Student: The target is the bacterial Bkd operon transcriptional regulator: MAQSPKLDDTDRRILRELRRDGRLSNARLAEQVGLSATPCWNRVRALEESGVIEGYAALLNQKALGLPDTVLIEVTLERHDDDMLYRFGKALAELPEVMEAYLLTGEYDYLIKVAVAGTQGYEEFLRHKLYKLPGLRHSRSTFVLRTLKRETSVEP

The starting binder is a nanobody: QVQLVESGGGLVQPGGSLRLSCAASGIIFSEYDAGWYRQAPGKQRELVARSIRGYPTDYADSVKGRFTISRDNDKSTVYLQMNSLKPEDTAVYYCNIMRFDRLSGTMDASWGQGTQVTVSS

Computed backbone of the complex, before any changes:
């Protein structure tokens, strides 16, 4: 397979506009990139069908939803065979508090990002969810004081 | 250096009882939460019972009413009393202890080597 689709300059302009505002109407998007409506629509459809555009999602305000705190948790398992890593990773992915979970190289096996309601919500997540998972050896939690940048898509 | 030694496993008939013990050394045991997990052949390790200070004891649904976790801080030992044993309780049982340090935000855990429990006629 190609490592990435061949994208011309117009495709890249479309991607830049949608990255900024995924709710743009086709008419406004076409205007922004110098196309008429039908060619613009065809290009967007092609980008969606090829998987260059994976989807669209609302960005949700955690504070407004009662989950104002973000905690980064580094996790190490007692052993590292492939079965344990796979099963533990799957269990992490199923926890609704976990917004992101990564299997890592290096000293820690996983990094997870969780949304919680204050220190009480954090403690309940640890004791009733994370620490019940089998195979934990060590974890380290760091509260996020302030999010300085949040970008969900790479620069096209 | 933390050491955990499990004992009390063995072969038992259905309906019988066993008491598992896990003796801890190298720690201030009263500062730790303690628990028991089990792993049957071909299955994932699962929680059986967990004693968390300040919280109700947490039991797997499959063992509620039959198993009881307890601890003796003076002997640095956690126990699992297993009554009305069933063939599906056959597994290696592992002791686990955990300590959370709120100042550093870290948790450290230790696991025993396991003790075999076999329930068969």
């Amino acid at each position: 397979m190609a490592q990435s689709p061949k994208l011309d300059d117009t495709d890249r302009r479309i991607l830049r506009e949608l990255r900024r505002d995924g709710r743009l109407s086709n008419a406004r998007l076409a205007e922004q990139v110098g196309l008429s409506a039908t060619p613009c629509w065809n290009r967007v459809r092609a980008l969606e069908e090829s998987g260059v555009i994976e989807g669209y999602a609302a960005l949700l305000n955690q504070k407004a939803l009662g989950l104002p705190d973000t905690v980064l948790i580094e996790v190490t398992l007692e052993r590292h065979d492939d079965d344990m890593l796979y099963r533990f990773g799957k269990a992490l992915a199923e926890l609704p508090e976990v917004m992101e979970a990564y299997l890592l190289t290096g000293e820690y096996d996983y990094l997870i990002k969780v949304a919680v309601a204050g220190t009480q919500g954090y403690e309940e997540f640890l004791r009733h969810k994370l620490y019940k998972l089998p195979g934990l050896r060590h974890s380290r939690s760091t509260f996020v004081l302030r999010t300085l940048k949040r970008e969900t898509s790479v620069e096209p | 250096q933390v050491q955990l030694v499990e004992s009390g496993g063995g072969l038992v008939q259905p309906g019988g009882s066993l008491r598992l013990s896990c003796a801890a050394s190298g720690i201030i045991f009263s500062e730790y939460d303690a628990g028991w997990y089990r792993q049957a052949p071909g299955k994932q390790r699962e929680l059986v019972a967990r004693s968390i200070r300040g919280y109700p004891t947490d039991y797997a649904d499959s063992v509620k009413g039959r198993f009881t976790i307890s601890r003796d801080n003076d002997k640095s030992t956690v126990y699992l009393q297993m009554n009305s044993l069933k063939p599906e309780d056959t597994a290696v049982y592992y002791c686990n202890i955990m300590r959370f340090d709120r100042l550093s935000g870290t948790m450290d855990a230790s696991w025993g080597q396991g003790t075999q429990v076999t329930v068969s006629s």

Where do they meet?

Tutor: All structures and binding effects here are computed, not measured. Numbering runs sequentially along each chain, without an antibody scheme. The site spans the target's helical residues from Tyr122 to Lys132, the following loop and the strand beginning at Arg137. The nanobody's CDR3 pairs its backbone with that strand, while CDR1 and CDR2 face the target's Arg127. Framework residues reach the target's Glu78, Arg87, Lys132 and Pro134. Each mutant is compared with the parent, the best design so far.

Student: What does I52V do, in CDR2?

Tutor: It comes out ahead in the prediction and becomes the parent. Ile52 rests against the target's Arg127, whereas the shorter valine only grazes it. The binder also loses Asp33's salt bridge to that arginine and Tyr55's contact with target His128, so the contacts don't explain the gain.

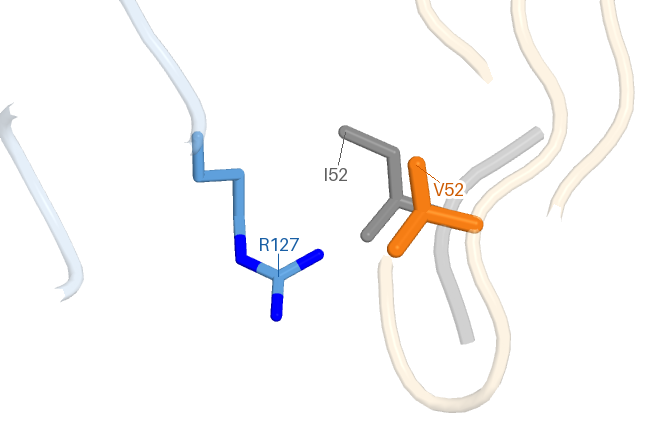
I52V beside target Arg127, with the old side chain gray, the new one orange and target residues blue. Here and below, any dashes link polar atoms that lie close in one sampled model; some don't hold up in repeat predictions, and the text doesn't count them.

Student: And V52I+L103G?

Tutor: This is a poorer predicted binder, so the parent stays. Isoleucine restores the packing against target Arg127, and binder Arg50 gains contact with target Tyr131. Position 103, in CDR3, has no lasting contact as leucine or glycine. The result agrees with the earlier preference for valine, though the glycine may contribute.

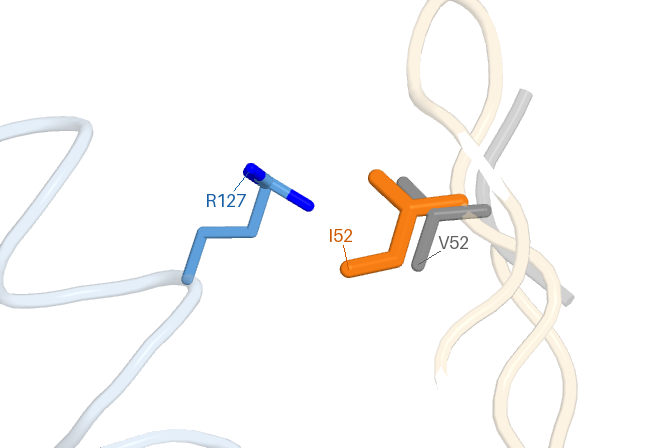
V52I beside the target's Arg127.

Student: What about M107A, in CDR3?

Tutor: It outperforms the parent in silico and is carried forward. Met107 lies against the target's Tyr131, Leu136 and His138. Alanine keeps only the Tyr131 packing, but preserves the backbone hydrogen bonds to target His138 and Ser139 and adds one to Tyr131.

Elsewhere in the binder, Asp33 regains its salt bridge and Arg50 engages target Arg127 and Tyr131, while Tyr55 and Phe100 lose some contacts. A small side chain may let CDR3 settle more comfortably against the strand.

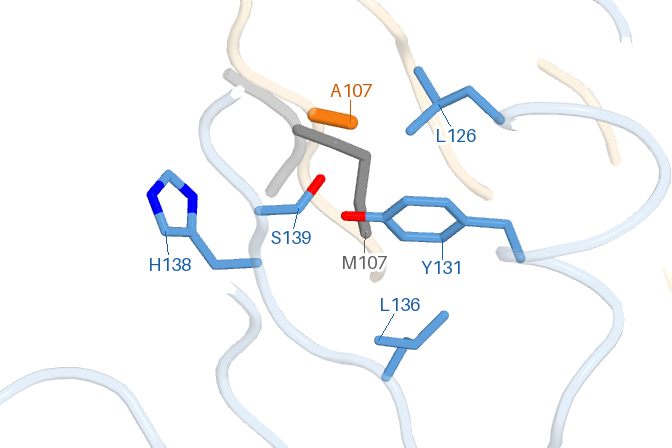
M107A among the target's Leu126, Tyr131, Leu136, His138 and Ser139.

Student: How does V52R fare?

Tutor: It falls far behind in the prediction, with no reliable bound arrangement. In the current parent, Val52 sits against the target's Arg127. A long, positive side chain there probably brings both crowding and repulsion.

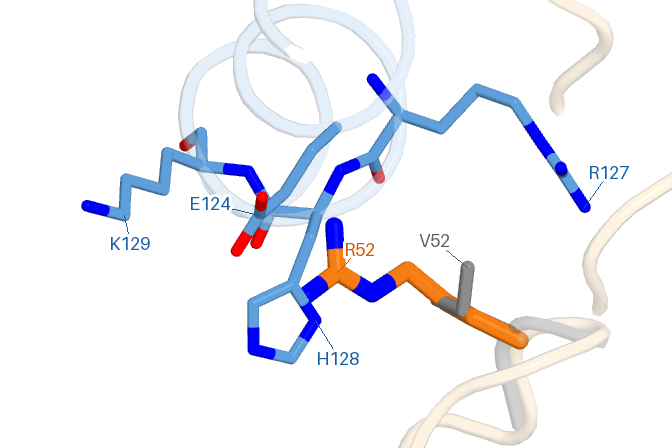
V52R overlaid on the parent's pose, near target Glu124, Arg127, His128 and Lys129.

Student: What happens with D33A, in CDR1?

Tutor: The predicted effect is strongly negative. Alanine cannot replace the aspartate's salt bridge to target Arg127 and makes no consistent contact. Binder Arg53 also loses its backbone hydrogen bond to that arginine, and Arg50 stops packing against target Tyr131 and Lys132. New contacts from binder Tyr55 and Asp58 don't compensate. The aspartate seems to help organize this patch, even though the I52V mutant advances without its bridge.

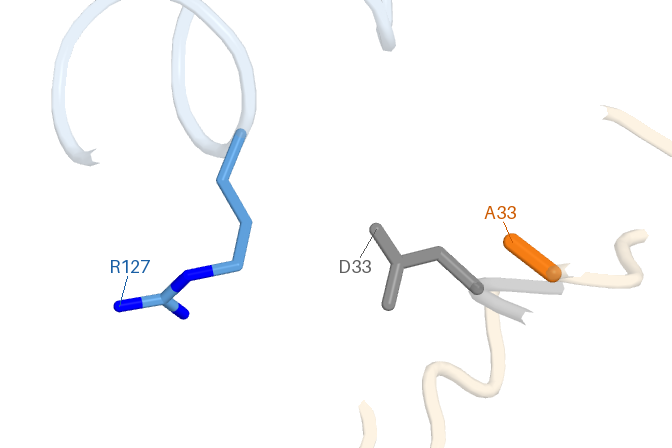
D33A beside the target's Arg127.

Student: And R53K, in CDR2?

Tutor: Predicted binding is essentially unchanged, and Arg53 stays. This residue hydrogen-bonds to target Arg127 through its backbone, which lysine does equally well while keeping the positive charge. Binder Asp58 gains packing against target Lys132, without evident benefit.

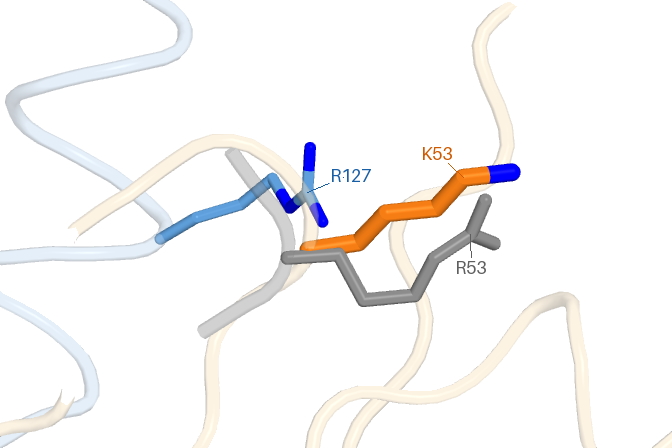
R53K beside the target's Arg127.

Student: What does Y55S do in the same loop?

Tutor: It is computed to be about neutral, so Tyr55 remains. The ring lies against the target's Glu124 and His128, whereas serine hydrogen-bonds to His128. Binder Val52 and Tyr37 pick up contacts, and Arg50 loses one. A polar bond and these adjustments may offset the lost packing.

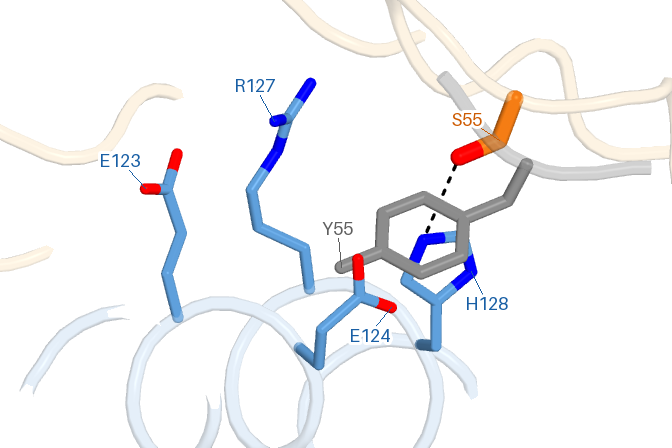
Y55S near the target's Glu123, Glu124, Arg127 and His128.

Student: How about R102K+A107K, both in CDR3?

Tutor: The pair underperforms badly in silico, and no trustworthy complex emerges. The parent's Arg102 has no stable contact, while Ala107 is tucked against target Tyr131 and bonded to the strand. A long, charged lysine at 107 is the likelier problem, but this mutant cannot separate the substitutions.

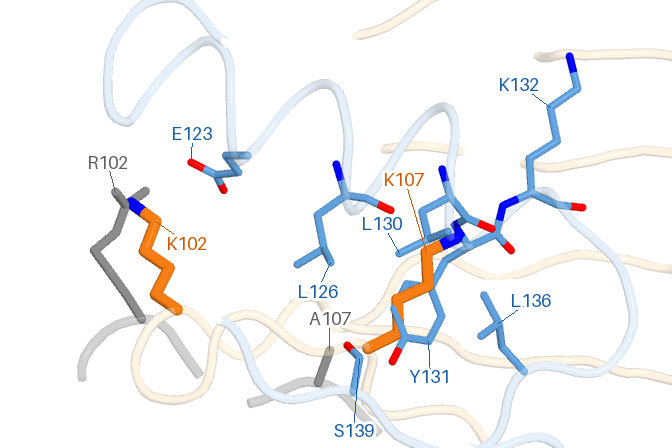
R102K+A107K overlaid on the parent's pose, with target Glu123, Leu126, Tyr131, Leu136 and Ser139.

Student: What about D108Y?

Tutor: That is a much poorer predicted binder, with an uncertain placement on the target. Asp108, in CDR3, hydrogen-bonds to the target's His138. Tyrosine exchanges a short, negative side chain for a bulky ring, which probably cannot reproduce that bond beside the paired backbones.

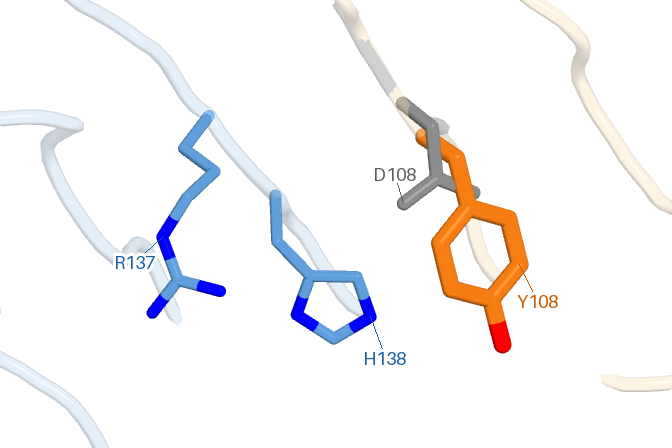
D108Y beside the target's Arg137 and His138.

Student: And A107R?

Tutor: It is computed to be highly unfavorable, and the model finds no convincing pose. The parent's alanine faces target Tyr131, where methionine also reaches Leu136. This largely nonpolar space accommodates methionine and favors alanine, so arginine's combination of bulk and charge is plausibly too much.

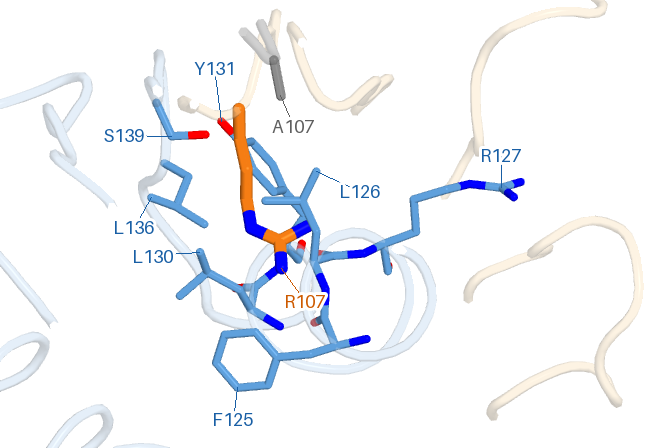
A107R overlaid on the parent's pose, among target Leu126, Leu130, Tyr131, Leu136 and Ser139.

Student: How does D33S compare?

Tutor: It trails the parent by a wide margin in the prediction, leaving no dependable pose. Serine can hydrogen-bond, but it is shorter than aspartate and uncharged, so it cannot form a salt bridge with target Arg127. Together with the alanine result, this suggests that the negative charge matters.

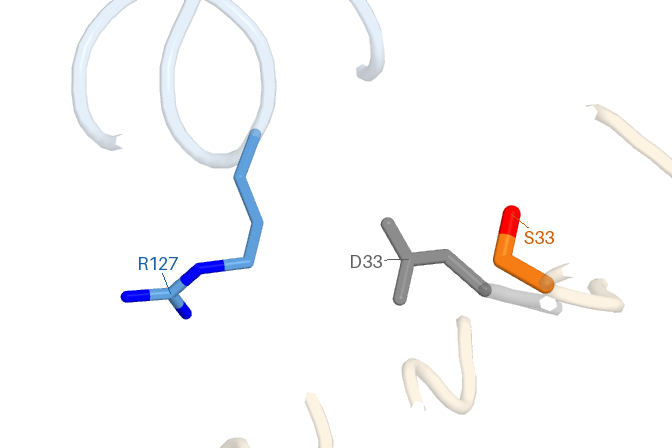
D33S beside the target's Arg127.

Student: What does A109E do, in CDR3?

Tutor: Its predicted effect is severely negative, and the binding arrangement is unresolved. Ala109 nestles against the target's Tyr131 and Arg137 and pairs with the latter's backbone. Although a nearby arginine might attract glutamate, the larger, charged side chain probably fits poorly in this close-packed spot.

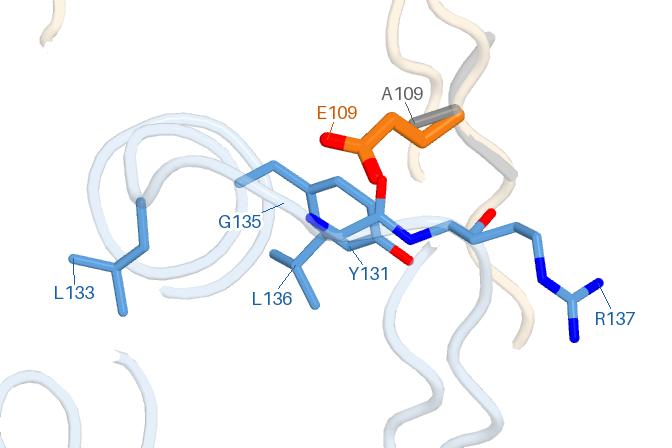
A109E overlaid on the parent's pose, near target Tyr131, Leu133, Gly135, Leu136 and Arg137.

Student: What about F100L+G105F, also in CDR3?

Tutor: This mutant is a better predicted binder and becomes the parent. Leu100 keeps phenylalanine's contacts with target Tyr122 and Leu126 and adds Glu123. Gly105 offers only a backbone hydrogen bond to target Ser141. Phe105 retains it and lays a ring against the target's Tyr122, Ser141 and Phe143.

Covering that aromatic patch may help, and the smaller leucine may leave room for the ring, but neither substitution is tested alone. The gain comes despite binder Arg102 approaching the like-charged target Arg127.

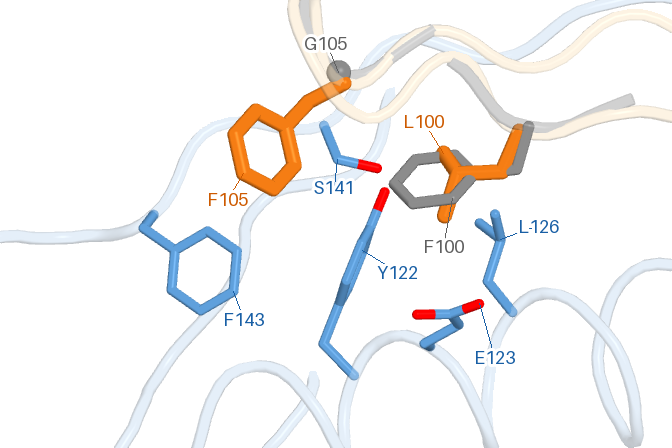
F100L+G105F against the target's Tyr122, Glu123, Leu126, Ser141 and Phe143.

Student: And F105Y?

Tutor: It comes out level in the prediction, so Phe105 stays. Tyrosine covers the same target residues, Tyr122, Ser141 and Phe143, and keeps the backbone bond. Its hydroxyl finds no new hydrogen bond, suggesting that the ring does the work.

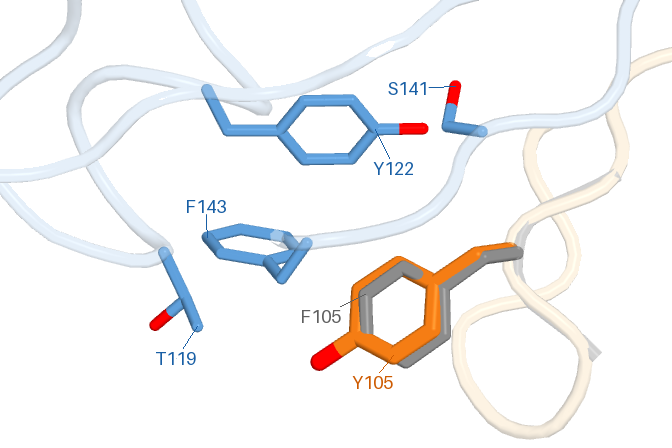
F105Y near the target's Thr119, Tyr122, Ser141 and Phe143.

Student: How does L100Y+T106S fare?

Tutor: It underperforms in silico and is set aside. Tyr100 keeps leucine's contacts and extends to target Arg127. Thr106 packs against the target's His138 and Arg140, whereas serine, lacking the methyl group, only brushes the strand. Either looser packing at 106 or extra bulk at 100 could be responsible.

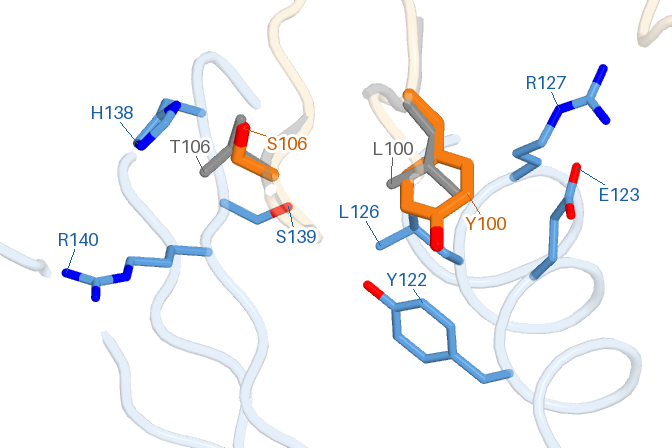
L100Y+T106S with the target's Tyr122, Glu123, Leu126, Arg127, His138, Ser139 and Arg140.

Student: What happens with L103G+A107H?

Tutor: It comes out far behind in the prediction. Position 103 again has no lasting contact. His107 keeps the backbone bonds to the strand, reaches target Leu126 and hydrogen-bonds to target Tyr131 and Ser139. However, binder Tyr37 loses its bond to the backbone of target Lys132, and Arg50 loses its hold on target Arg127 and Lys132. The ring may nudge the binder out of position, though glycine could also unsettle CDR3.

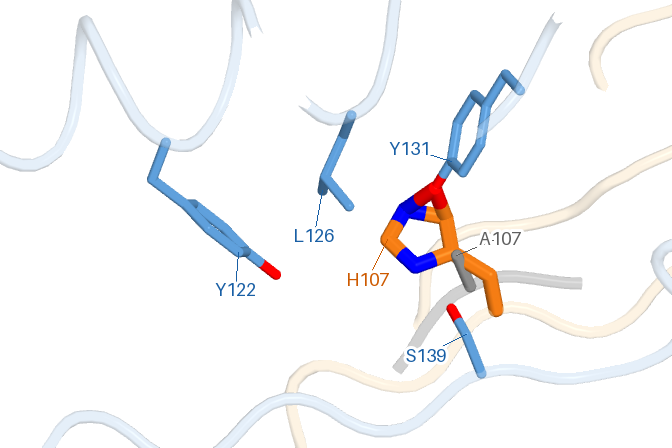
A107H among the target's Tyr122, Leu126, Tyr131 and Ser139.

Student: Which design is best overall?

Tutor: The one carrying I52V+F100L+G105F+M107A, a far better predicted binder than the start, with a confidently modelled interface: QVQLVESGGGLVQPGGSLRLSCAASGIIFSEYDAGWYRQAPGKQRELVARSVRGYPTDYADSVKGRFTISRDNDKSTVYLQMNSLKPEDTAVYYCNIMRLDRLSFTADASWGQGTQVTVSS

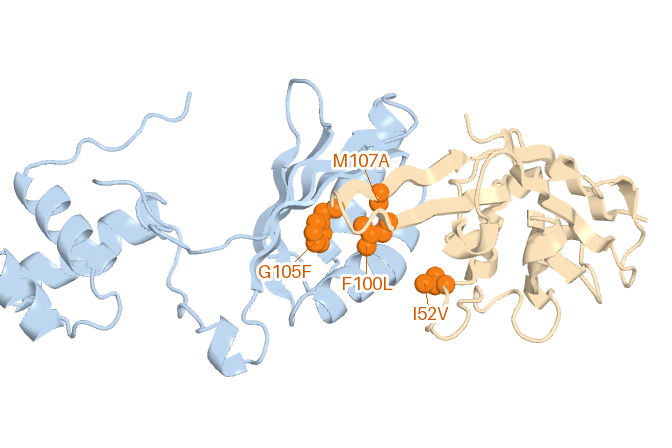
The whole final complex, with the target pale blue, the binder pale orange and side chains that differ from the start as orange spheres.

Student: So what does this target want from a binder?

Tutor: The predictions favor a CDR3 that pairs with the target's strand through the backbones of binder positions 105, 107 and 109. They favor alanine at 107 and 109, beside target Tyr131, and Asp108 bonded to target His138. Leucine at 100, together with phenylalanine or tyrosine at 105, covers the patch formed by target Tyr122, Leu126 and Phe143. Threonine is the safer choice at 106.

Facing target Arg127, they favor a negative aspartate at binder position 33 and a compact valine at 52, while 53 tolerates lysine and 55 serine. The binder's framework residues Tyr37, Arg45 and Trp111 surround target Pro134, although no mutant tests them.

The predictions argue against removing the charge at 33, putting arginine at 52, placing a bulky ring at 108, or introducing large, charged side chains at 107 or 109. Along this strand, a close backbone fit appears to matter more than extra side-chain contacts.